# Shaping a minibinder for an acidic site on a Peptoniphilus GntR regulator

How do you grip a surface crowded with negative charge? Our target, a GntR family transcriptional regulator from Peptoniphilus, presents a largely helical site where glutamates surround small polar groups and patches of hydrophobic and aromatic surface. A binder that covers those patches must also accommodate the polar groups it takes away from water.

The target sequence is: MDKLNNEKLPIYMQIVEKFKHDILTGRLKSDEPLPSMRSLSKTMNVSLVTAKKAYDTMEELGLSYTIPGKGTFVNYQNLETIKEYKMMELEEKLSEMLIDAKNHGISKNQIIELLNLL

Our starting minibinder, 83 residues long, is: NRLFRRRARYVQRQIRRIRRAMASGELNANYKRKSKINLLKMLKKILEKMDVEDEDDKKLKEQLIKIIEELIKELEEEMRKSQ

Folding the sequences together gives this model.
């Protein structure tokens, strides 16, 4: 009983996912400055501790970089690898769907056909 | 096994790009080195999450992880020298 519908992430991860989405869709451009931690804290109504944890996590995931004394910036140089990591996650979900489909008499080819219609 | 070999080729390409950046002098500030360290850590995680059965693929996986760890150490040492 592992996965599931976890509809709520910790608050700092919700912030990370918002920025990740904006970076991957191009709404935040390469090397664009992210808000200061104080500004983020104010705008998102979260503690400075939460804002810091969000930005630390962003940097660990390769979504941003920090220049001491200057701020934190969007990092496009790791986007290819970030997308590859997401593909691994999607492959896992697809594998689960294919097993479920097979258990209901639905072939892989039928799933491929469905994907082509979407 | 096909998924592993595809991902191993991807990891090999990223390693080559990082080595070129290190050799060219392009990584001339610690925030750039830290960005590459974080990328290398993600590549290592990609490999570590993959179960491989084939003995040649196991050896390739171990070799790539070792190379990644060595590059991380080299970049960390360069960061310490530049502080």
């Amino acid at each position: 009983m592992d996965k599931l519908n976890n509809e709520k992430l910790p608050i700092y991860m919700q912030i990370v996912e918002k920025f990740k989405h904006d970076i991957l869709t191009g709404r935040l451009k390469s090397d664009e400055p992210l808000p200061s931690m104080r500004s983020l804290s104010k705008t998102m109504n979260v503690s400075l501790v939460t804002a810091k944890k969000a930005y630390d996590t962003m940097e660990e995931l390769g979504l941003s970089y920090t220049i001491p004394g200057k701020g934190t910036f969007v990092n496009y140089q790791n986007l290819e690898t970030i997308k590859e990591y997401k593909m691994m996650e999607l492959e896992e979900k697809l594998s689960e769907m294919l097993i479920d489909a097979k258990n209901h008499g639905i072939s892989k080819n039928q799933i491929i056909e469905l994907l082509n219609l979407l | 096994n096909r998924l592993f070999r595809r991902r191993a080729r991807y990891v090999q390409r990223q390693i080559r790009r990082i080595r070129r950046a290190m050799a060219s002098g392009e990584l001339n500030a610690n925030y750039k080195r830290k960005s590459k360290i974080n990328l290398l850590k993600m590549l290592k995680k990609i490999l570590e999450k993959m179960d491989v059965e084939d003995e040649d693929d196991k050896k390739l996986k171990e070799q790539l992880i070792k190379i990644i760890e060595e590059l991380i150490k080299e970049l960390e040492e360069e960061m310490r020298k530049s502080q």

Nothing here has been made or tested, so every structure and binding effect is computed.

The binder meets the site with its first and second helices. Each variant carries three replacements, always in the binder, and is compared with the running best, initially the starting design. Because replacements arrive together, explanations of their individual effects are inferences.

## 1. Positions 6, 31 and 36

Per the model, p.Arg6Gln/p.Tyr31Lys/p.Lys36Arg probably impairs recognition of the target severely. In the starting design, Arg6 forms a salt bridge with target Glu84, Tyr31 lies against target Tyr65 and Ile67, and Lys36 hydrogen-bonds to target Gln77. The variant cannot be placed reliably, so its contacts are unknown. Giving up both a charge pair and an aromatic ring is a plausible cost.

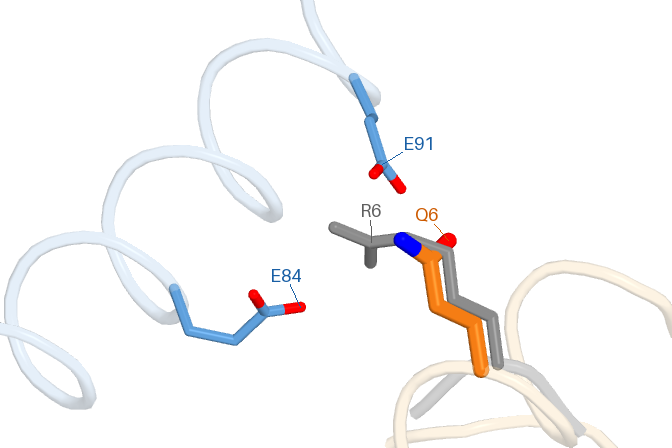
The p.Arg6Gln replacement, overlaid on the earlier design's pose near target Glu84 and Glu91, with the old side chain gray, the new one orange and target residues blue. These views use one predicted model apiece and draw its polar contacts as dashes; some don't hold up in repeat predictions, and the text doesn't count them.

## 2. Positions 3, 42 and 46

Next we evaluate p.Leu3Lys/p.Met42Gly/p.Ile46Met, which is predicted to bind more weakly than the running best. Leu3 only grazes target Glu91, but Met42 nestles against target Leu61, Thr81 and Ile82, and Ile46 covers target Tyr85 and Met88. Again the binding geometry is uncertain. Glycine is a natural suspect, since it removes a packing side chain and tends to destabilize helices.

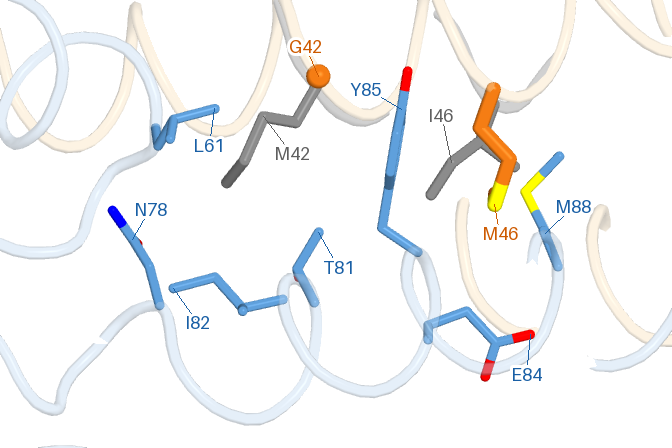
The p.Met42Gly/p.Ile46Met replacements, overlaid on the earlier design's pose near target Leu61, Thr81, Ile82, Tyr85 and Met88.

## 3. Positions 31, 36 and 39

The p.Tyr31Phe/p.Lys36Ala/p.Leu39Ser variant shows reduced predicted binding. No dependable arrangement emerges, so we reason from chemistry. Phenylalanine keeps a ring at binder position 31, but alanine cannot supply Lys36's hydrogen bond to target Gln77. Serine may be too short to fill the space Leu39 occupies against target Asn78 and Thr81. We still hold the starting design.

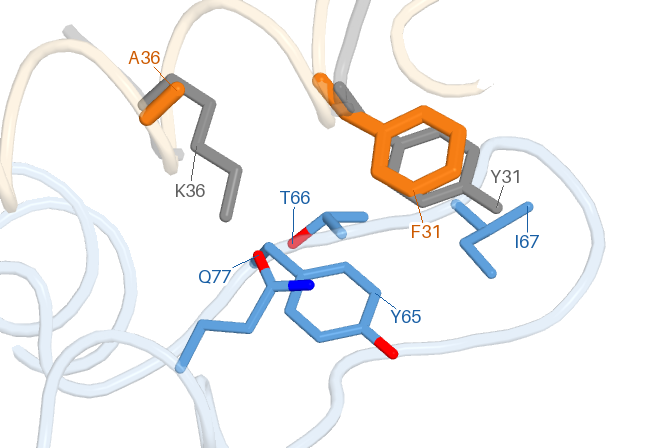
The p.Tyr31Phe/p.Lys36Ala replacements near target Tyr65, Thr66, Ile67 and Gln77.

## 4. Positions 31, 39 and 49

The p.Tyr31His/p.Leu39Gln/p.Lys49Arg variant, set against the running best, is a stronger binder in the prediction. His31 preserves the packing on target Tyr65 and Ile67. Gln39 sits where leucine did and adds a hydrogen bond to target Thr81. Arg49 keeps lysine's contact with target Tyr85 and Met88, while gaining a hydrogen bond to Tyr85 and salt bridges to Glu89 and Glu92.

Binder Ser35 also picks up hydrogen bonding to target Asn78. The likely benefit is polar pairing added without sacrificing packing. All three replacements go forward in the new running best.

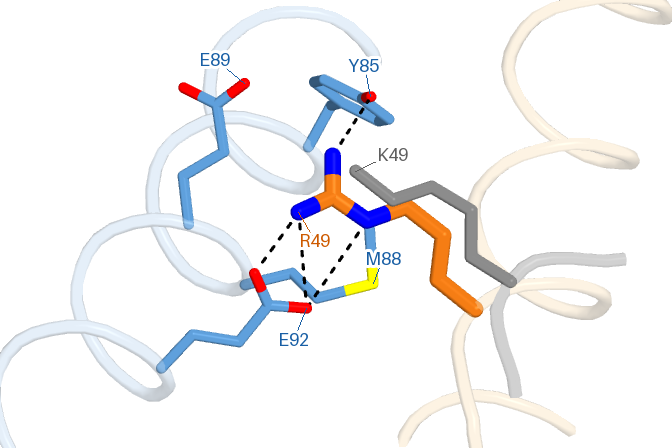
The p.Lys49Arg replacement beside target Tyr85, Met88, Glu89 and Glu92.

## 5. Positions 10, 14 and 31

Predicted binding after p.Tyr10His/p.Gln14Lys/p.His31Arg is much worse than that of the running best. Binder Tyr10 rests on target Glu80 and Glu84 and hydrogen-bonds to Thr81, with Gln14 at the fringe of that patch. The model finds no convincing placement for the variant. Histidine may cover the patch less well, and arginine may fit poorly where His31's ring meets target Tyr65 and Ile67. Extra positive charge appears insufficient by itself.

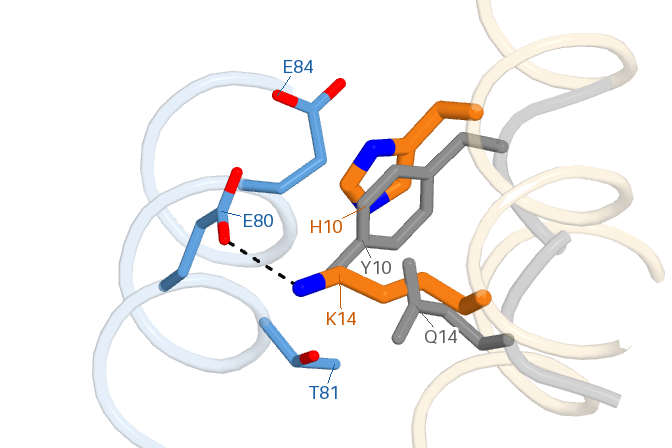
The p.Tyr10His/p.Gln14Lys replacements near target Glu80, Thr81 and Glu84.

## 6. Positions 39, 49 and 50

Per the model, p.Gln39Lys/p.Arg49Phe/p.Met50His probably weakens recognition a great deal. Lys39 merely brushes the target, losing glutamine's packing and its hydrogen bond to target Thr81. Phe49 lies against target Met88, Glu91 and Glu92, but cannot form arginine's salt bridges or its hydrogen bond to Tyr85. His50 gives up methionine's marginal contact with target Met88, and binder Arg17 loses target Glu80. Covering carboxylates with a nonpolar ring is probably a poor substitute for pairing them.

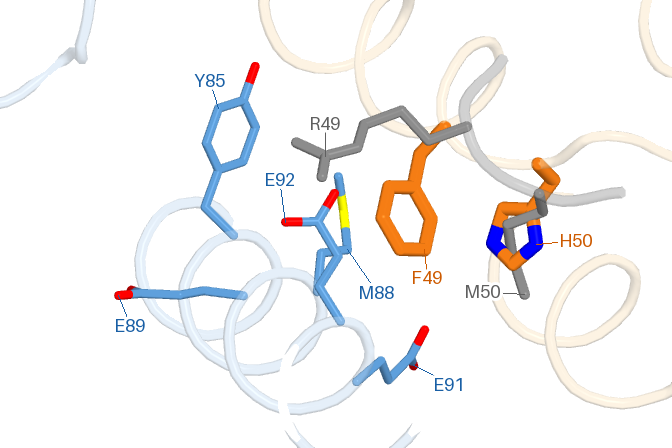
The p.Arg49Phe/p.Met50His replacements near target Tyr85, Met88, Glu89, Glu91 and Glu92.

## 7. Positions 3, 6 and 36

We evaluate p.Leu3Pro/p.Arg6Leu/p.Lys36Asp, and this binder is expected to bind more weakly than the running best. Asp36 still hydrogen-bonds to target Gln77, whose amide can partner either charge. Neither Pro3 nor Leu6 maintains contact, however, so Arg6's salt bridge to target Glu84 disappears. Binder Arg17 and Ser35 also lose their links to target Glu80 and Asn78, respectively. These losses could explain the decline, and proline may disturb the first helix too.

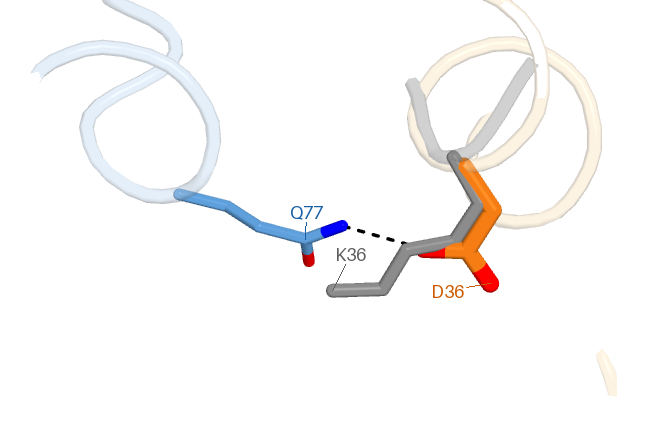
The p.Lys36Asp replacement beside target Gln77.

## 8. Positions 31, 35 and 49

The p.His31Tyr/p.Ser35Asn/p.Arg49Lys variant shows sharply reduced binding in the model. Tyr31 packs on the same residues as histidine. Asn35, though, only skims the surface where serine hydrogen-bonds to target Asn75 and Asn78, suggesting that this spot needs a small side chain. Lys49 keeps the salt bridge to target Glu92 but loses the polar links to Glu89 and Tyr85. Arginine's broad guanidinium group can engage more partners than lysine's amine.

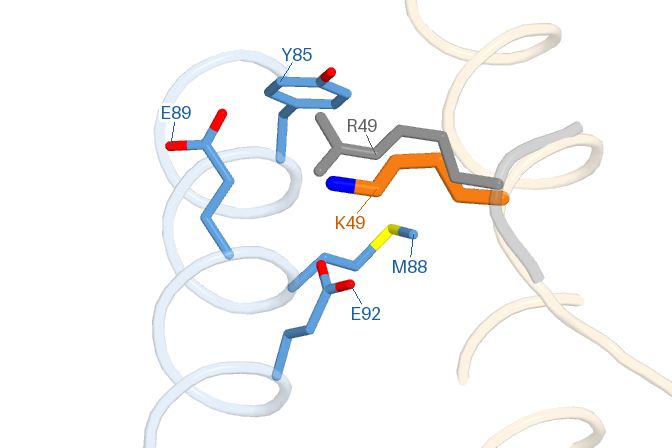
The p.Arg49Lys replacement beside target Tyr85, Met88, Glu89 and Glu92.

## 9. Positions 10, 43 and 45

The p.Tyr10Glu/p.Leu43Phe/p.Lys45Ala variant is a far weaker predicted binder than the running best. Its position on the target is unresolved. Glutamate would put negative charge where Tyr10 lies against target Glu80 and Glu84, inviting repulsion. Phenylalanine might crowd Leu43's place against target Thr81, while Lys45 has only glancing contacts with target Tyr85 and Met88 to lose. Variant 4 remains our reference.

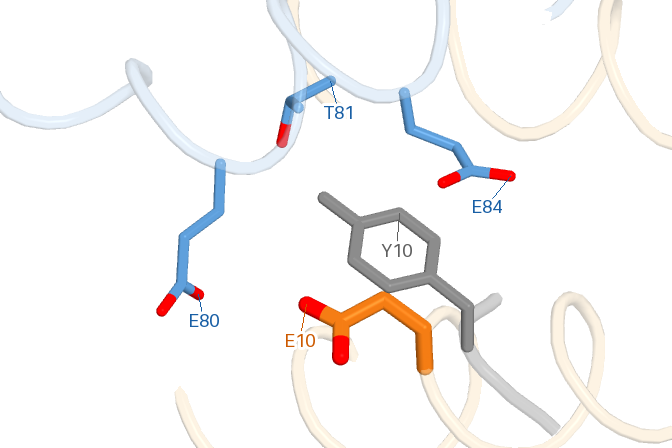
The p.Tyr10Glu replacement near target Glu80, Thr81 and Glu84.

## 10. Positions 17, 39 and 46

Modelled binding after p.Arg17Tyr/p.Gln39Asn/p.Ile46Met is better than that of the running best. Tyr17 surrenders the salt bridge to target Glu80. Asn39 keeps the hydrogen bond and packing at target Thr81, though it no longer packs on Asn78. Met46 covers target Glu84, Tyr85 and Met88, as isoleucine does.

The contacts do not explain the gain, although a shorter amide or a more flexible methionine might fit better. Met46 also appears in variant 2, so that decline may owe more to its companions. We carry all three replacements forward.

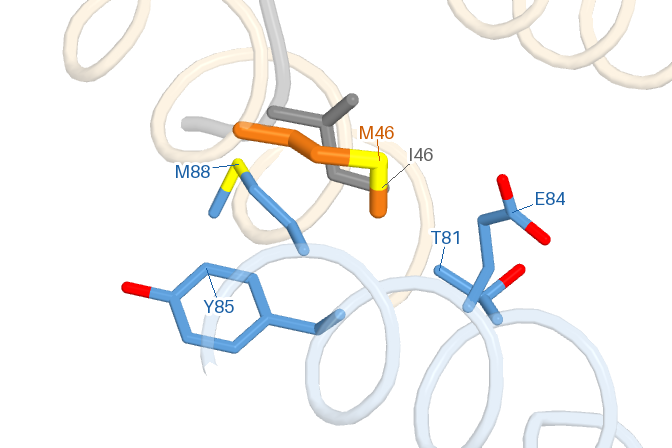
The p.Ile46Met replacement beside target Thr81, Glu84, Tyr85 and Met88.

## 11. Positions 10, 37 and 45

Per the model, p.Tyr10Phe/p.Ile37Val/p.Lys45Glu probably impairs recognition. Phe10 retains the packing on target Glu80, Thr81 and Glu84 but lacks the hydroxyl that bonds to Thr81. Binder position 37 makes no lasting contact with either side chain. Glu45 gains packing and a hydrogen bond at target Tyr85, yet nearby binder Arg49 loses its salt bridge to target Glu89. The added acid may compete for that arginine, or simply be unwelcome near this acidic surface.

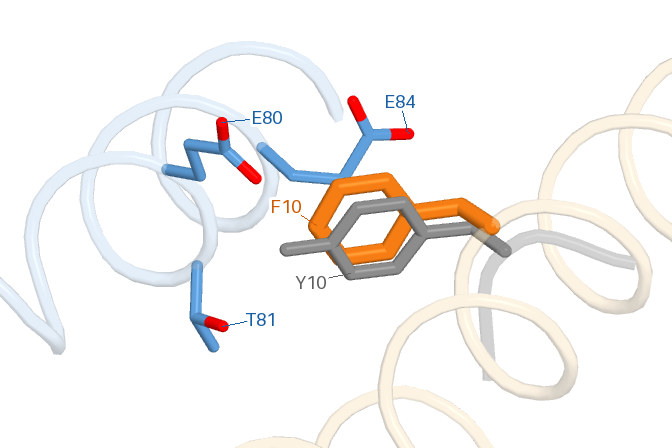
The p.Tyr10Phe replacement beside target Glu80, Thr81 and Glu84.

## 12. Positions 3, 38 and 42

Now we evaluate p.Leu3Asp/p.Asn38Tyr/p.Met42Leu, which is computed to bind far more weakly than the running best. Asp3 brings negative charge close to target Glu91. Tyr38 trades asparagine's hydrogen bond to the backbone of target Glu59 for packing on Leu61, Gly62 and Ile82. Leu42 keeps methionine's partners.

Meanwhile, binder Lys34 loses its salt bridge to target Glu59, and Arg49 loses its polar links to target Tyr85 and Glu89. Repulsion and a bulky ring may together shift the binder.

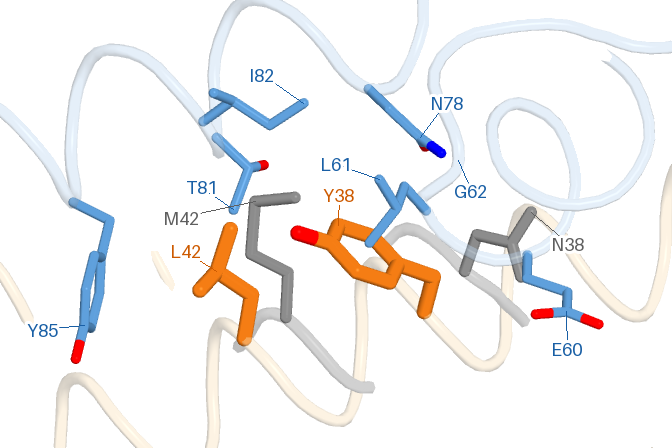
The p.Asn38Tyr/p.Met42Leu replacements near target Leu61, Gly62, Thr81, Ile82 and Tyr85.

## 13. Positions 10, 17 and 38

The p.Tyr10Phe/p.Tyr17Lys/p.Asn38Val variant shows improved predicted binding. Phe10 again keeps its packing without the hydrogen bonds, while Lys17 restores a salt bridge to target Glu80. Val38 gives up the backbone bond to target Glu59 and touches the surface only lightly. Target Asn78 now gains a hydrogen bond from binder Asn39 and packing from Met42.

The restored charge pair and closer fit plausibly account for the gain. Read alongside variant 11, this suggests that tyrosine's hydroxyl is dispensable, without showing that removing it helps. This variant becomes the running best.

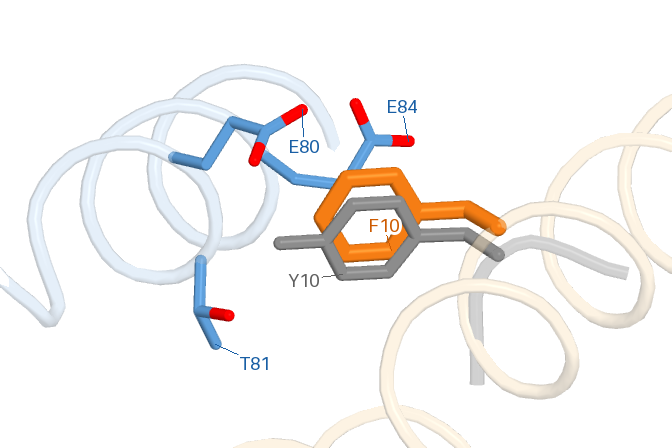
The p.Tyr10Phe replacement with target Glu80, Thr81 and Glu84.

## 14. Positions 3, 10 and 49

The p.Leu3Met/p.Phe10Leu/p.Arg49Tyr variant, set against the running best, is predicted to be a much weaker binder. Met3 gains packing on target Glu91, but Leu10 no longer packs on target Thr81. Tyr49 makes only faint contact and forfeits the salt bridges to target Glu89 and Glu92. Binder Ser35, Asn39 and Met42 all lose interactions with target Asn78. A new salt bridge from binder Arg13 to target Glu80 apparently cannot compensate.

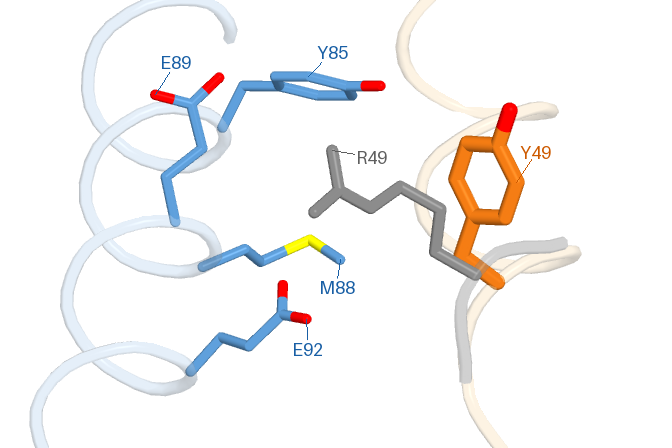
The p.Arg49Tyr replacement near target Tyr85, Met88, Glu89 and Glu92.

## 15. Positions 6, 10 and 31

Expected binding after p.Arg6Glu/p.Phe10Tyr/p.His31Tyr is far worse than that of the running best. Glu6 abandons arginine's salt bridges to target Glu84 and Glu91. Tyr10 recovers its hydrogen bonds to target Thr81, and Tyr31 keeps the usual packing, but binder Ser35 and Met42 lose their hold on target Asn78. Charge reversal is the simplest explanation. Still, variant 8 also restores Tyr31 and fares poorly, so the larger ring may contribute.

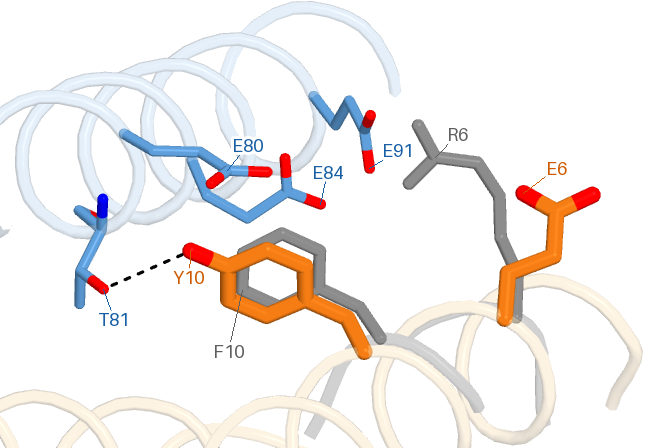
The p.Arg6Glu/p.Phe10Tyr replacements near target Glu80, Thr81, Glu84 and Glu91.

## 16. Positions 10, 42 and 49

Per the model, p.Phe10Trp/p.Met42Ile/p.Arg49Glu probably impairs recognition. Trp10 covers the same residues as phenylalanine. Branched Ile42 keeps target Thr81 and gains Tyr85, but loses Asn78 and Ile82, and binder Asn39 loses its hydrogen bond to Asn78. Glu49 still hydrogen-bonds to target Tyr85, yet cannot pair with Glu89 or Glu92. Both the altered packing and the reversed charge could matter.

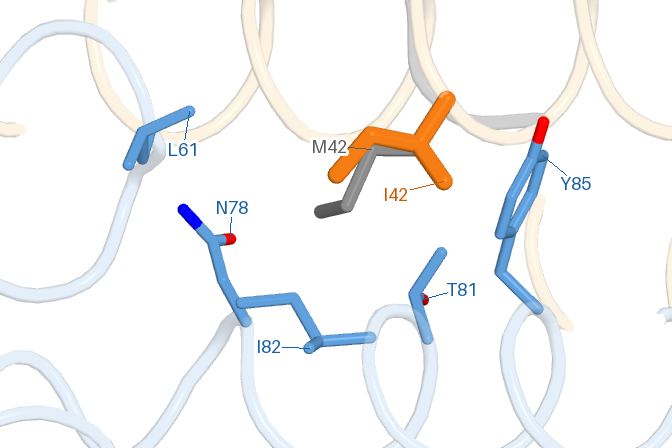
The p.Met42Ile replacement near target Leu61, Asn78, Thr81, Ile82 and Tyr85.

## What this target asks of a binder

The best design overall is variant 13: NRLFRRRARFVQRQIRKIRRAMASGELNANHKRKSKIVNLKMLKKMLERMDVEDEDDKKLKEQLIKIIEELIKELEEEMRKSQ

Relative to the start, it carries p.Tyr10Phe/p.Arg17Lys/p.Tyr31His/p.Asn38Val/p.Leu39Asn/p.Ile46Met/p.Lys49Arg. Its interface is modelled with confidence, and its predicted binding is far better.

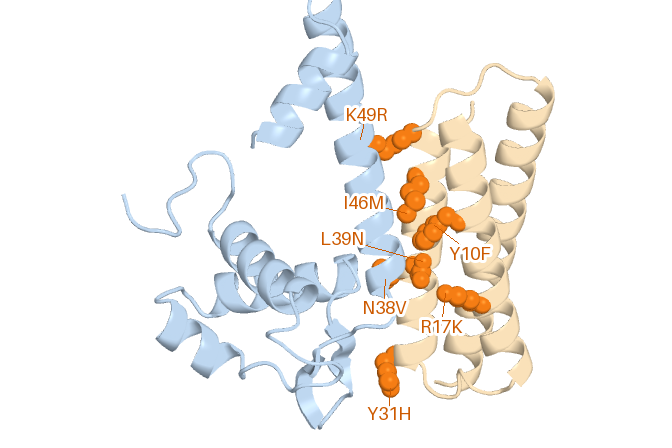
The whole final complex, with the target pale blue, the binder pale orange and side chains that differ from the start as orange spheres.

The predictions favor positive charges placed within reach of particular glutamates. Binder Arg6 and Arg7 pair with target Glu84 and Glu91, Lys17 with Glu80, and Lys34 with Glu59, although Arg7 and Lys34 are never varied. At binder position 49, arginine is the preferred partner for target Tyr85, Glu89 and Glu92.

Between those charges, they favor fitted packing. That means phenylalanine or tyrosine at binder position 10, histidine at 31 against target Tyr65 and Ile67, and Met42, Leu43 and Met46 along the target helix bearing Thr81, Tyr85 and Met88. They also favor compact polar groups: binder Ser35 for target Asn75 and Asn78, and an amide at 39 for target Thr81.

The predictions argue against acids at binder positions 3, 6, 10, 45 and 49, against giving up Arg6 or Arg49, and against glycine at 42 or a bulky ring at 38. Each of these preferences is inferred from grouped replacements, but together they favor a binder that pairs the target's glutamates while keeping a close fit around target Asn78 and Thr81.